The starting design was an antibody Fv modelled against a head-tail connector protein from Eubacteriales, where it lay across several helices and an acidic loop.

Target sequence: MNDTKATIEKFEIDLNELKEFLNIYDNSDDTLLNSLVFAGKQYIKDYTGLTEEEMVEKKESLKIALFLIVSDLYDNRGQQSLQNKRNTMLTSILDMYCKNYLH

Starting design: VH: QVQLVQSGAEVKKPGSSVKVSCKASGGTFNNYIISWVRQAPGQGLEYLGWIRAKKGTTKYNEKFKGRVTITADKSTSTAYMELSSLRSEDTAVYYCARGSSGFLGMRTPLGYWGQGTMVTVSS VL: DVVMTQSPLSLPVTLGQPASISCRSSQSVPAFMGLYNLYWFQQRPGQSPRRLIYKGSNRDSGVPDRFSGSGSGTDFTLKISRVEAEDVGVYYCMQNRKGDYTFGQGTKLEIK

Folding the sequences together gives this model.
């Protein structure tokens, strides 16, 4: 007997909402974006130690962190010196959401 | 450092066309939107359209659809805006602008601006 | 059609005093979790526009902290806490609605 619990507990996002955040106005990168969402979820799990079930519970708090990770992955490495500064700030934001710090 | 350098000023007759270039340097070209914005003398800013060179995706302000064509050459990191059937009302400074990754890595429009290209349409 | 209305259109300010510019949209500005697709630009005399504020309230790099953006929904404000001589110019708000940019008509800031 299959357990349907995994389907119910997935941390999912709306691709159109992500595209609005990224200022992307066509469908040409949809397959890429879905792959980056998958990679971004894995990055959050590896960084925080959260399970997907725990991520679902914190979905609103983690959604912006996921979108920022996807934005970074999407932009490629061609960015200038500000790339290093942006990565540091992304980490700071991620710590804020993923360790469940009270602010 | 991202820089956008535009082609020089042009004087055109009504009914003709103008093509303005915008060469990007100091950053990634293909994945960012290059937008075109104009400003008639003493007037505000008006959006014309944009292109994302990676796939050649364009969008145009409906006011100018049919008269404006935006293209890009990835090999030279240059965007072009062509406005046809020129009228005296098209006299303006034409700007290109590139999107940016802002603070926090957010993709945002119009982060870097070219110097502007004056296009004068007169009889 | 979306309309962006700025007020005032002309803003004379005494040097060192605060300034406030209002921008109103005819429709709710698109947003993601409080990050509005709303931008502020400064155009000094004879220069290209320069972006000051992105996504409603975020200052671009190199923008002095005396500039701040706020607002939500249809009503947004750019504030300058203490106006300096270099702040003379025209200020524009803009919204990005699914790739269509709509600018306000501009506010000319002058030192009186």
């Amino acid at each position: 007997m299959n357990d349907t619990k995994a389907t119910i507990e997935k941390f999912e996002i709306d691709l159109n909402e992500l595209k609005e955040f990224l200022n992307i106005y066509d469908n040409s990168d949809d397959t890429l974006l879905n792959s980056l969402v998958f990679a971004g979820k894995q990055y959050i799990k590896d960084y925080t130690g959260l399970t997907e079930e725990e991520m679902v519970e914190k979905k609103e708090s983690l959604k912006i962190a996921l979108f920022l990770i996807v934005s970074d992955l999407y932009d490629n490495r061609g960015q200038q010196s500000l790339q290093n500064k942006r990565n540091t700030m992304l980490t700071s934001i991620l710590d804020m959401y993923c360790k469940n710090y009270l602010h | 450092q991202v820089q956008l350098v535009q082609s020089g000023a042009e004087v055109k007759k009504p009914g003709s066309s103008v093509k303005v270039s915008c060469k990007a340097s100091g950053g990634t070209f293909n994945n960012y939107i290059i937008s075109w914005v104009r400003q008639a003398p003493g007037q505000g800013l008006e959006y014309l359209g944009w292109i994302r060179a990676k796939k050649g995706t364009t969008k145009y302000n409906e006011k100018f659809k049919g008269r404006v064509t935006i293209t890009a050459d990835k090999s030279t990191s240059t965007a072009y805006m062509e406005l046809s059937s020129l009228r005296s009302e098209d006299t303006a400074v034409y700007y290109c602008a590139r999107g940016s990754s802002g603070f926090l890595g957010m993709r945002t429009p119009l982060g870097y601006w070219g110097q502007g290209t004056m296009v004068t349409v007169s009889s | 059609d979306v309309v962006m209305t700025q007020s005032p259109l002309s803003l004379p300010v005494t040097l060192g005093q605060p300034a406030s510019i209002s921008c109103r949209s005819s429709q709710s500005v698109p947003a993601f979790m409080g990050l509005y697709n709303l931008y502020w630009f400064q155009q000094r005399p004879g220069q290209s526009p320069r972006r000051l504020i992105y996504k409603g309230s975020n200052r671009d790099s190199g923008v002095p902290d005396r500039f701040s953006g706020s607002g939500s929904g249809t009503d947004f404000t750019l504030k300058i806490s203490r106006v300096e001589a270099e702040d003379v110019g025209v200020y524009y708000c803009m919204q990005n609605r699914k790739g269509d940019y709509t600018f306000g008509q501009g506010t000319k800031l002058e030192i009186k």

Every structure and outcome described here reflects a computational prediction of the interface, and none was measured in a laboratory. Residues are numbered sequentially along each chain, without an antibody numbering scheme.

The heavy-chain CDR3 sat at the centre. Its G105 backbone hydrogen-bonded to target S71, M106 rested on target F21, and R107 lay against target L22 and Y74 while forming a salt bridge with D75. Along the target loop, heavy-chain I33 and W50 met Y25, and heavy-chain R52 paired with D26 and D29. Light-chain F32 covered a helical patch around target F21, I64 and F67. Each trial began from the best design so far, called the parent sequence.

Trial 1 examined heavy-chain G105→Q with R107→M, and the prediction was reduced binding. Neither new residue could be placed with confidence. Methionine cannot reproduce arginine's salt bridge to target D75, and glutamine added bulk where glycine had approached target S71. Either replacement could have been responsible, and neither was kept.

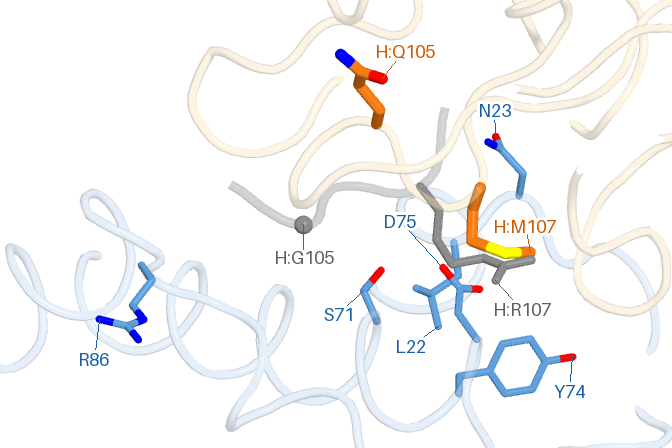
Heavy-chain G105→Q and R107→M, with old side chains in gray, new ones in orange, and target residues including L22, S71, Y74 and D75 in blue. Each close-up shows one of several predicted models, with close polar atoms joined by dashes; the description keeps to bonds found in a majority of the models.

In the modelled complex of trial 2, the heavy-chain K55→H variant bound more favorably than the parent sequence. Lysine at this CDR2 position had leaned on target S28. Histidine kept that contact and also packed against and hydrogen-bonded to target D29, suggesting that a polar ring fitted the loop better than a flexible chain. The replacement was carried forward.

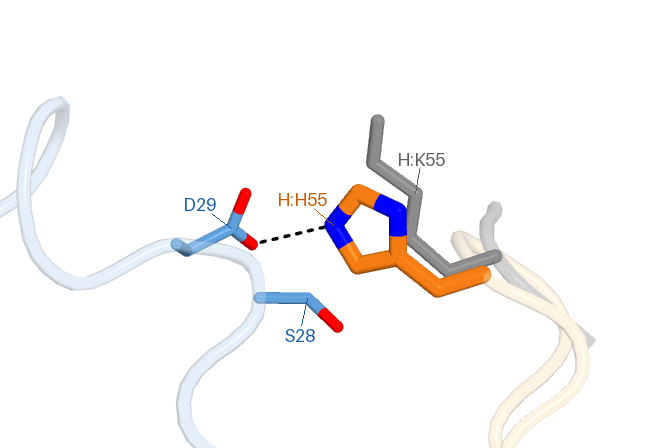
Heavy-chain K55→H beside target S28 and D29.

Introduced into the parent sequence in trial 3, heavy-chain K54→I left predicted binding about the same. The lysine's salt bridge to target D29 disappeared, but isoleucine contacted target R77, which also gained a hydrogen bond from heavy-chain N31. The gains may have offset the loss, and K54 was retained.

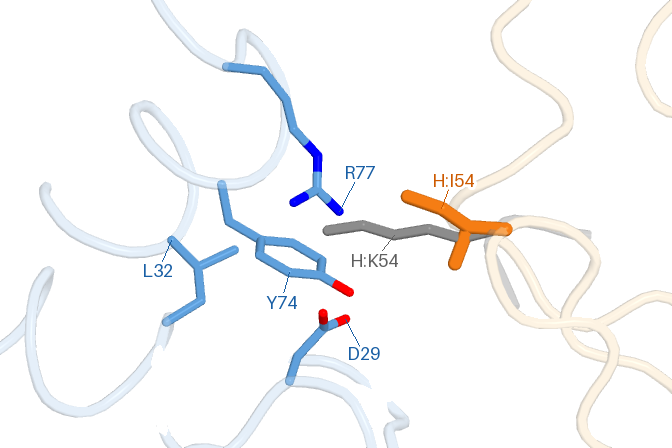
Heavy-chain K54→I with target D29, L32, Y74 and R77.

Trial 4 tested light-chain F32→I, and predicted affinity was maintained. In the parent sequence, this CDR1 phenylalanine touched target E17, E20 and F21; isoleucine reached these and F67. Elsewhere, the heavy chain gained hydrogen bonds to target Y74 and D75 but lost a backbone bond to F21. The aromatic ring appeared dispensable, although the replacement was not adopted.

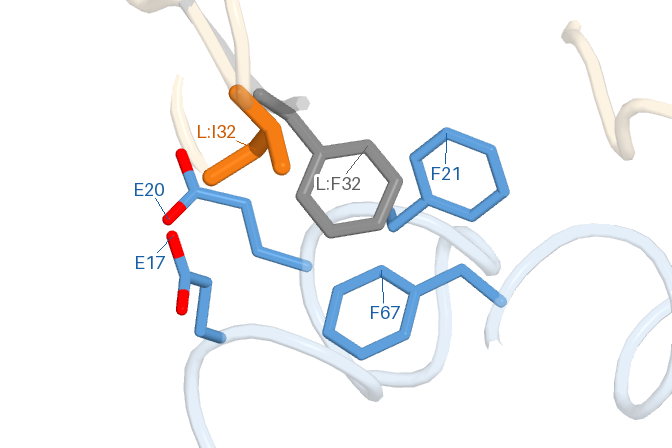
Light-chain F32→I near target E17, E20, F21 and F67, with the old binder superimposed on the new pose.

The variant assessed in trial 5 was heavy-chain R107→Y, and its computed binding was far weaker than that of the parent sequence. Arginine had joined target F21 backbone to backbone, rested on L22 and paired with D75. Tyrosine had no reliable placement. A rigid, uncharged ring was probably a poor substitute for a long cation beside that aspartate, and R107 stayed.

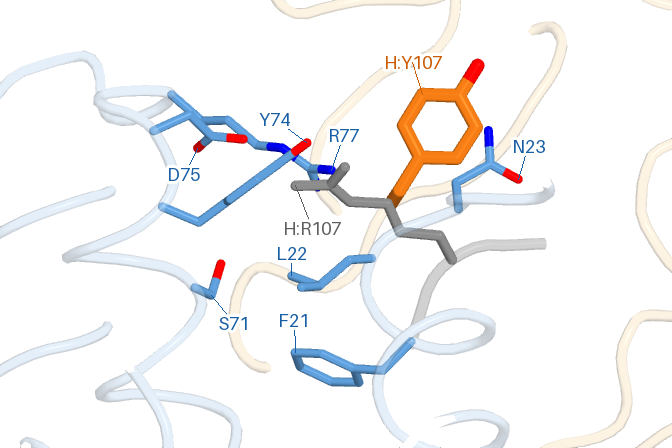
Heavy-chain R107→Y among target residues including F21, L22, Y74 and D75.

In trial 6, heavy-chain S101→R with light-chain M33→F was predicted to enhance affinity relative to the parent sequence. The CDR3 serine had made no consistent contact, whereas arginine hydrogen-bonded to target S71 and formed salt bridges with D72 and D75. The phenylalanine kept methionine's contacts with target E17 and F67 and added F21 and K63, while light-chain F32 lost touch with target F21. A cation beside acids and a ring beside other rings were both plausible gains, but their contributions were not separated. Both were carried forward.

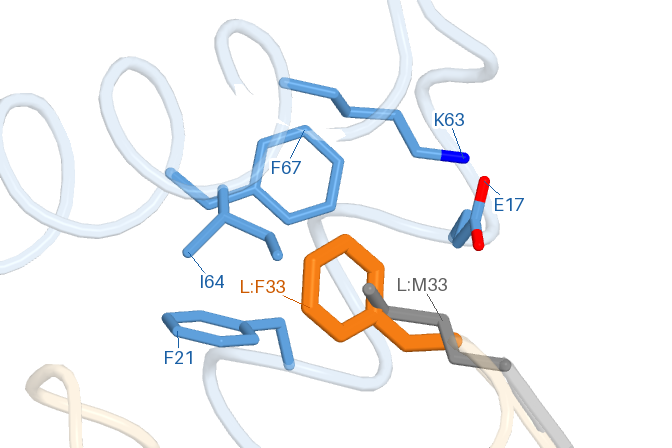
Light-chain M33→F with target E17, F21, K63, I64 and F67.

Trial 7 examined light-chain N37→R, for which the prediction was reduced binding. A hydrogen bond from this CDR1 position to target E20 became a salt bridge, so the contacts alone did not explain the decline. The longer side chain may have been harder to accommodate, and N37 was retained.

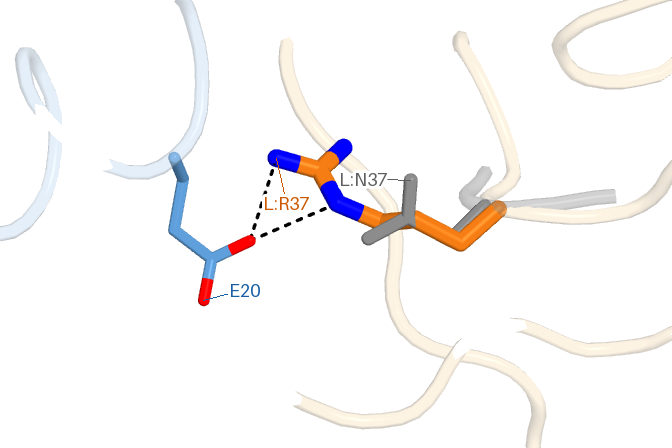
Light-chain N37→R beside target E20.

When the complex was modelled in trial 8, the light-chain F32→P variant bound more favorably than the parent sequence. Phenylalanine had by then been touching only target E20. Proline contacted both E20 and E17, taking over the latter from light-chain F33, and heavy-chain N31 gained a hydrogen bond to target Y74. Because proline restricts the backbone, it may have steadied the loop in a suitable shape. It entered the parent sequence.

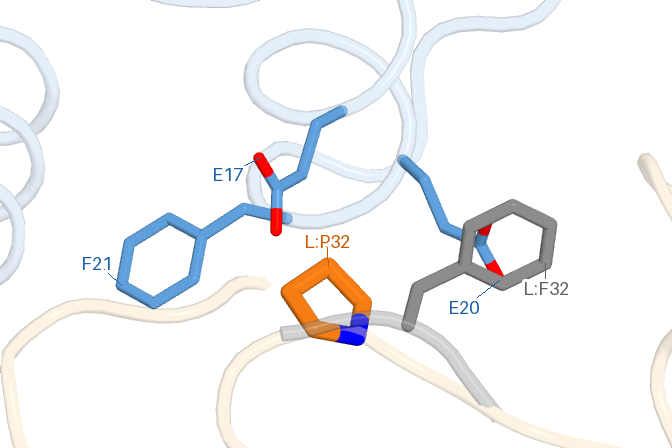
Light-chain F32→P with target E17, E20 and F21.

Placed together in the parent sequence in trial 9, heavy-chain L104→G and R107→K did not appreciably alter predicted binding. Leucine had packed against target I64 and M89, whereas glycine only grazed F21, L68 and M89. Lysine lost arginine's contact with target Y74 but preserved those with F21 and L22 and the salt bridge to D75. Conserving the charge apparently sufficed there. Neither replacement was kept.

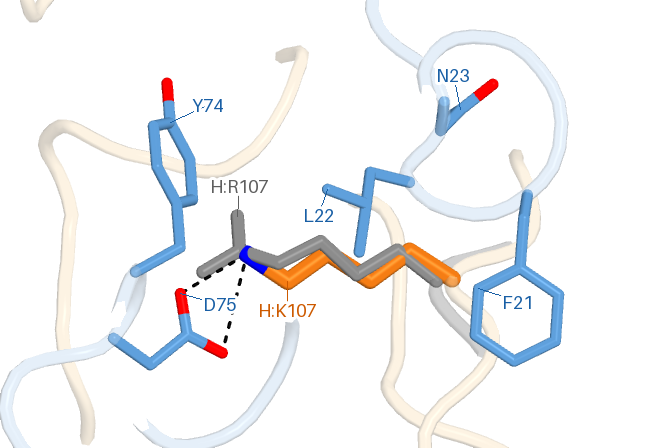
Heavy-chain R107→K with target F21, L22, N23, Y74 and D75.

Trial 10 tested heavy-chain L104→Y, and predicted affinity held level. Tyrosine kept leucine's contacts with target I64 and M89 and extended to I93, but neighbouring heavy-chain F103 lost its contact with target M89. The larger side chain seemed mainly to redistribute the packing, and L104 stayed.

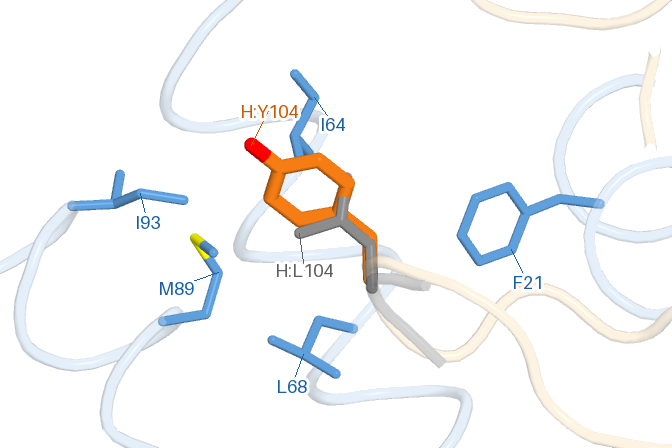
Heavy-chain L104→Y among target F21, I64, L68, M89 and I93.

Trial 11 concerned the light-chain G99→W variant, whose computed binding was much weaker than that of the parent sequence. This CDR3 glycine had only brushed target Y25, and the position of the tryptophan was uncertain. The site may have lacked room for a large ring, or needed a backbone shape that glycine adopts easily. The replacement was discarded.

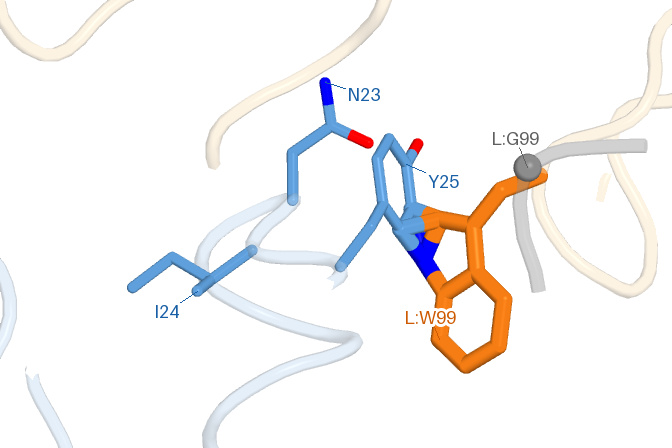
Light-chain G99→W near target N23, I24 and Y25.

In trial 12, heavy-chain I33→V with L104→P was predicted to reduce affinity relative to the parent sequence. The CDR1 isoleucine had rested on target N23 and Y25, but valine scarcely reached N23. Proline met target L68 and M89 in place of I64 and M89, and heavy-chain R101 came close to the like-charged target R77. Lost packing, a constrained CDR3 or charge repulsion could each have contributed, and the pair was dropped.

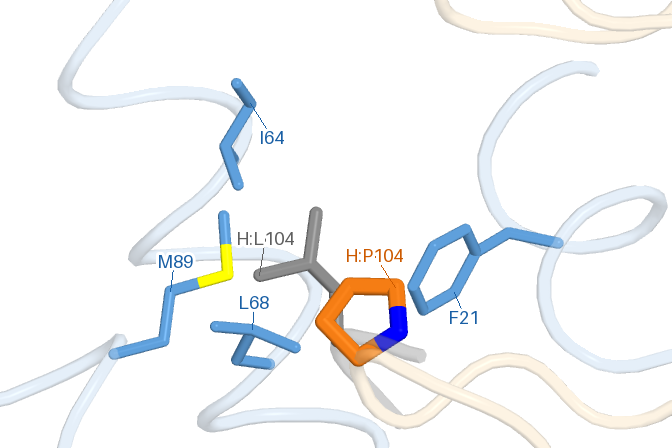
Heavy-chain L104→P with target F21, I64, L68 and M89.

Trial 13 examined heavy-chain I33→W with light-chain G99→Y, and the prediction was greatly reduced binding. Tryptophan contacted target N23 and I24, giving up isoleucine's contact with Y25, against which the new tyrosine now lay. Heavy-chain F103 and L104 lost their respective contacts with target M89 and I64. Added bulk at the target loop may have disturbed packing farther away, though neither replacement could be blamed alone. Neither was retained.

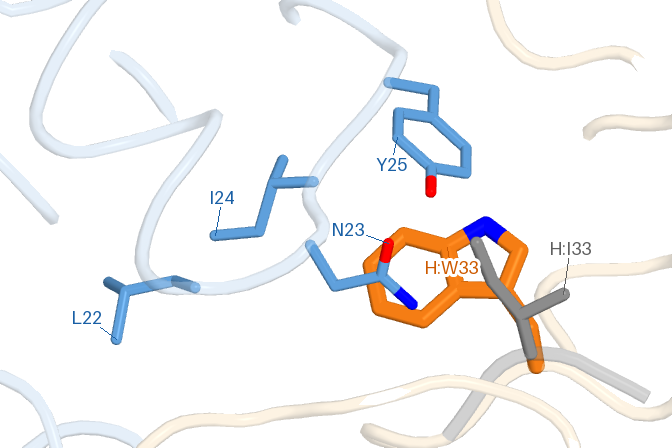
Heavy-chain I33→W beside target L22, N23, I24 and Y25.

In the modelled complex of trial 14, the variant with heavy-chain R52→K and H55→R bound less favorably than the parent sequence. R52 had formed salt bridges with target D26 and D29 and a hydrogen bond with Y74, whereas lysine made only glancing contacts. The new R55 kept contact with target S28 and formed a salt bridge with D29. Losing the network around R52 was a plausible cause, although that replacement was not tested alone. The pair was set aside.

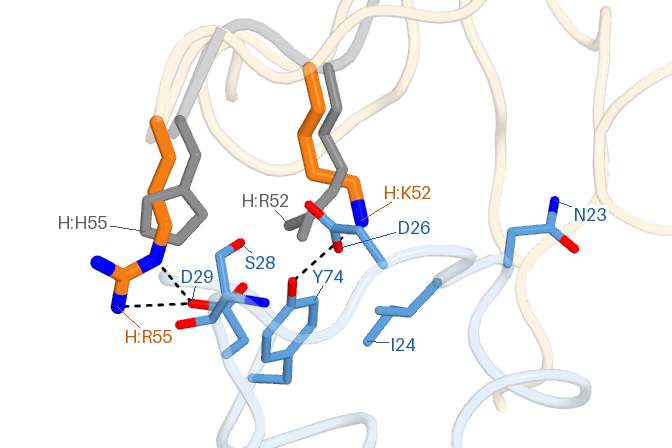
Heavy-chain R52→K and H55→R with target residues including D26, S28, D29 and Y74.

Substituted into the parent sequence in trial 15, heavy-chain H55→Y left predicted binding essentially unchanged. Like histidine, tyrosine lay against target S28 and D29 and hydrogen-bonded to D29. This supported the inference that a ring able to donate a hydrogen bond suited the position. H55 remained.

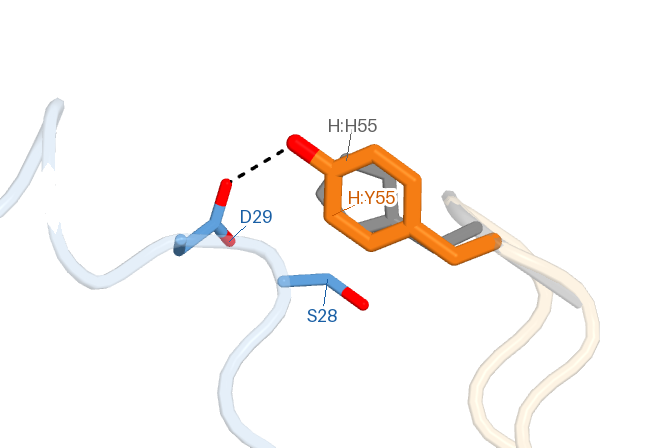
Heavy-chain H55→Y beside target S28 and D29.

Trial 16 tested heavy-chain R107→K alone, and predicted affinity was maintained. Lysine again gave up target Y74 while keeping the interactions with F21, L22 and D75. Set against the tyrosine variant, this pointed to positive charge as the important feature, and it implied that L104→G had also been roughly neutral in trial 9. The parent sequence kept arginine.

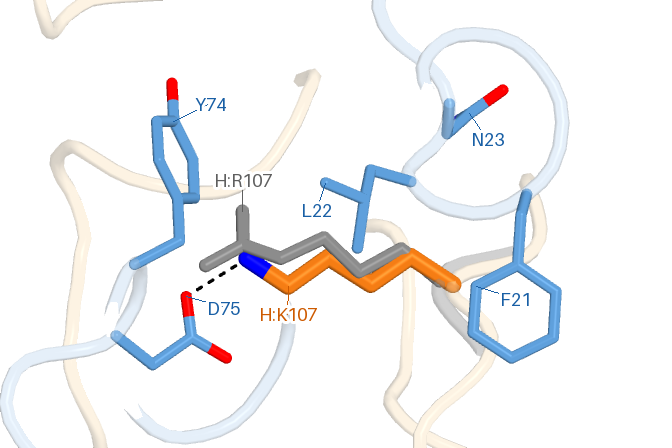
Heavy-chain R107→K near target F21, L22, N23, Y74 and D75.

The variant in trial 17 combined heavy-chain I33→N and T57→G, and its computed binding was on par with that of the parent sequence. Asparagine only skimmed target N23 and Y25, where isoleucine had packed, and glycine lost the CDR2 threonine's hydrogen bond to target D26. No new contact explained this tolerance, so the lost interactions may have contributed little. The pair was not carried forward.

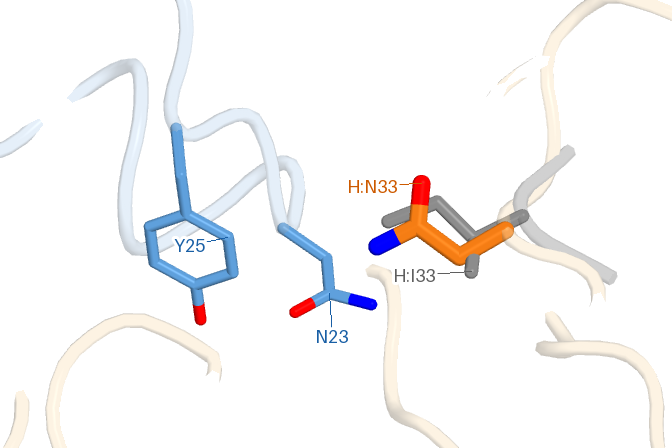
Heavy-chain I33→N beside target N23 and Y25.

In trial 18, heavy-chain G105→R with light-chain N37→M was predicted to reduce affinity sharply relative to the parent sequence. Arginine formed a salt bridge with target D72, but glycine's backbone hydrogen bond to S71 was gone. Methionine lost asparagine's hydrogen bond to target E20 and found no stable partner. The new charge pair apparently could not make up for one or both losses, and the replacements were discarded.

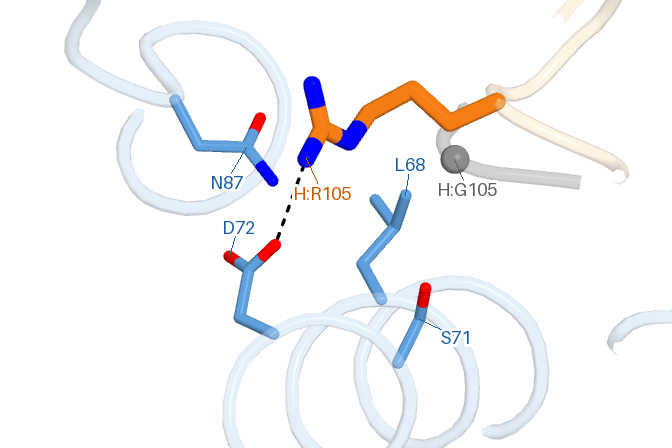
Heavy-chain G105→R with target L68, S71, D72 and N87.

The best design overall was therefore the one from trial 8, carrying heavy-chain K55→H and S101→R and light-chain F32→P and M33→F. It was predicted to bind far better than the starting design, and its interface was modelled with moderate confidence.

Final design: VH: QVQLVQSGAEVKKPGSSVKVSCKASGGTFNNYIISWVRQAPGQGLEYLGWIRAKHGTTKYNEKFKGRVTITADKSTSTAYMELSSLRSEDTAVYYCARGSRGFLGMRTPLGYWGQGTMVTVSS VL: DVVMTQSPLSLPVTLGQPASISCRSSQSVPAPFGLYNLYWFQQRPGQSPRRLIYKGSNRDSGVPDRFSGSGSGTDFTLKISRVEAEDVGVYYCMQNRKGDYTFGQGTKLEIK

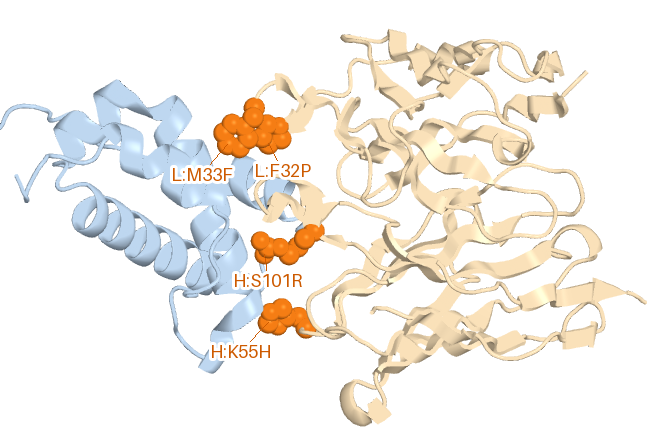
The whole final complex, with the target in pale blue, the binder in pale orange, and side chains that differ from the start as orange spheres.

Against this target, the predictions favored positive charge at particular acidic sites: arginine or lysine at heavy-chain 107 for target D75 and, on the evidence of paired replacements, arginine at heavy-chain 101 for target D72 and D75 and at heavy-chain 52 for target D26 and D29. They favored histidine or tyrosine at heavy-chain 55, beside target S28 and D29. On the helical face, the preferred design placed light-chain F33 against target F21, I64 and F67, with a compact proline at light-chain 32 and a short hydrogen-bonding asparagine at light-chain 37, both near target E20.

Heavy-chain positions 33, 54, 57 and 104 each tolerated at least one quite different residue. The predictions argued against an uncharged residue at heavy-chain 107, large rings at light-chain 99 and long side chains at light-chain 37. They also favored keeping glycine at heavy-chain 105, with its backbone close to target S71, although that position was only ever changed alongside another.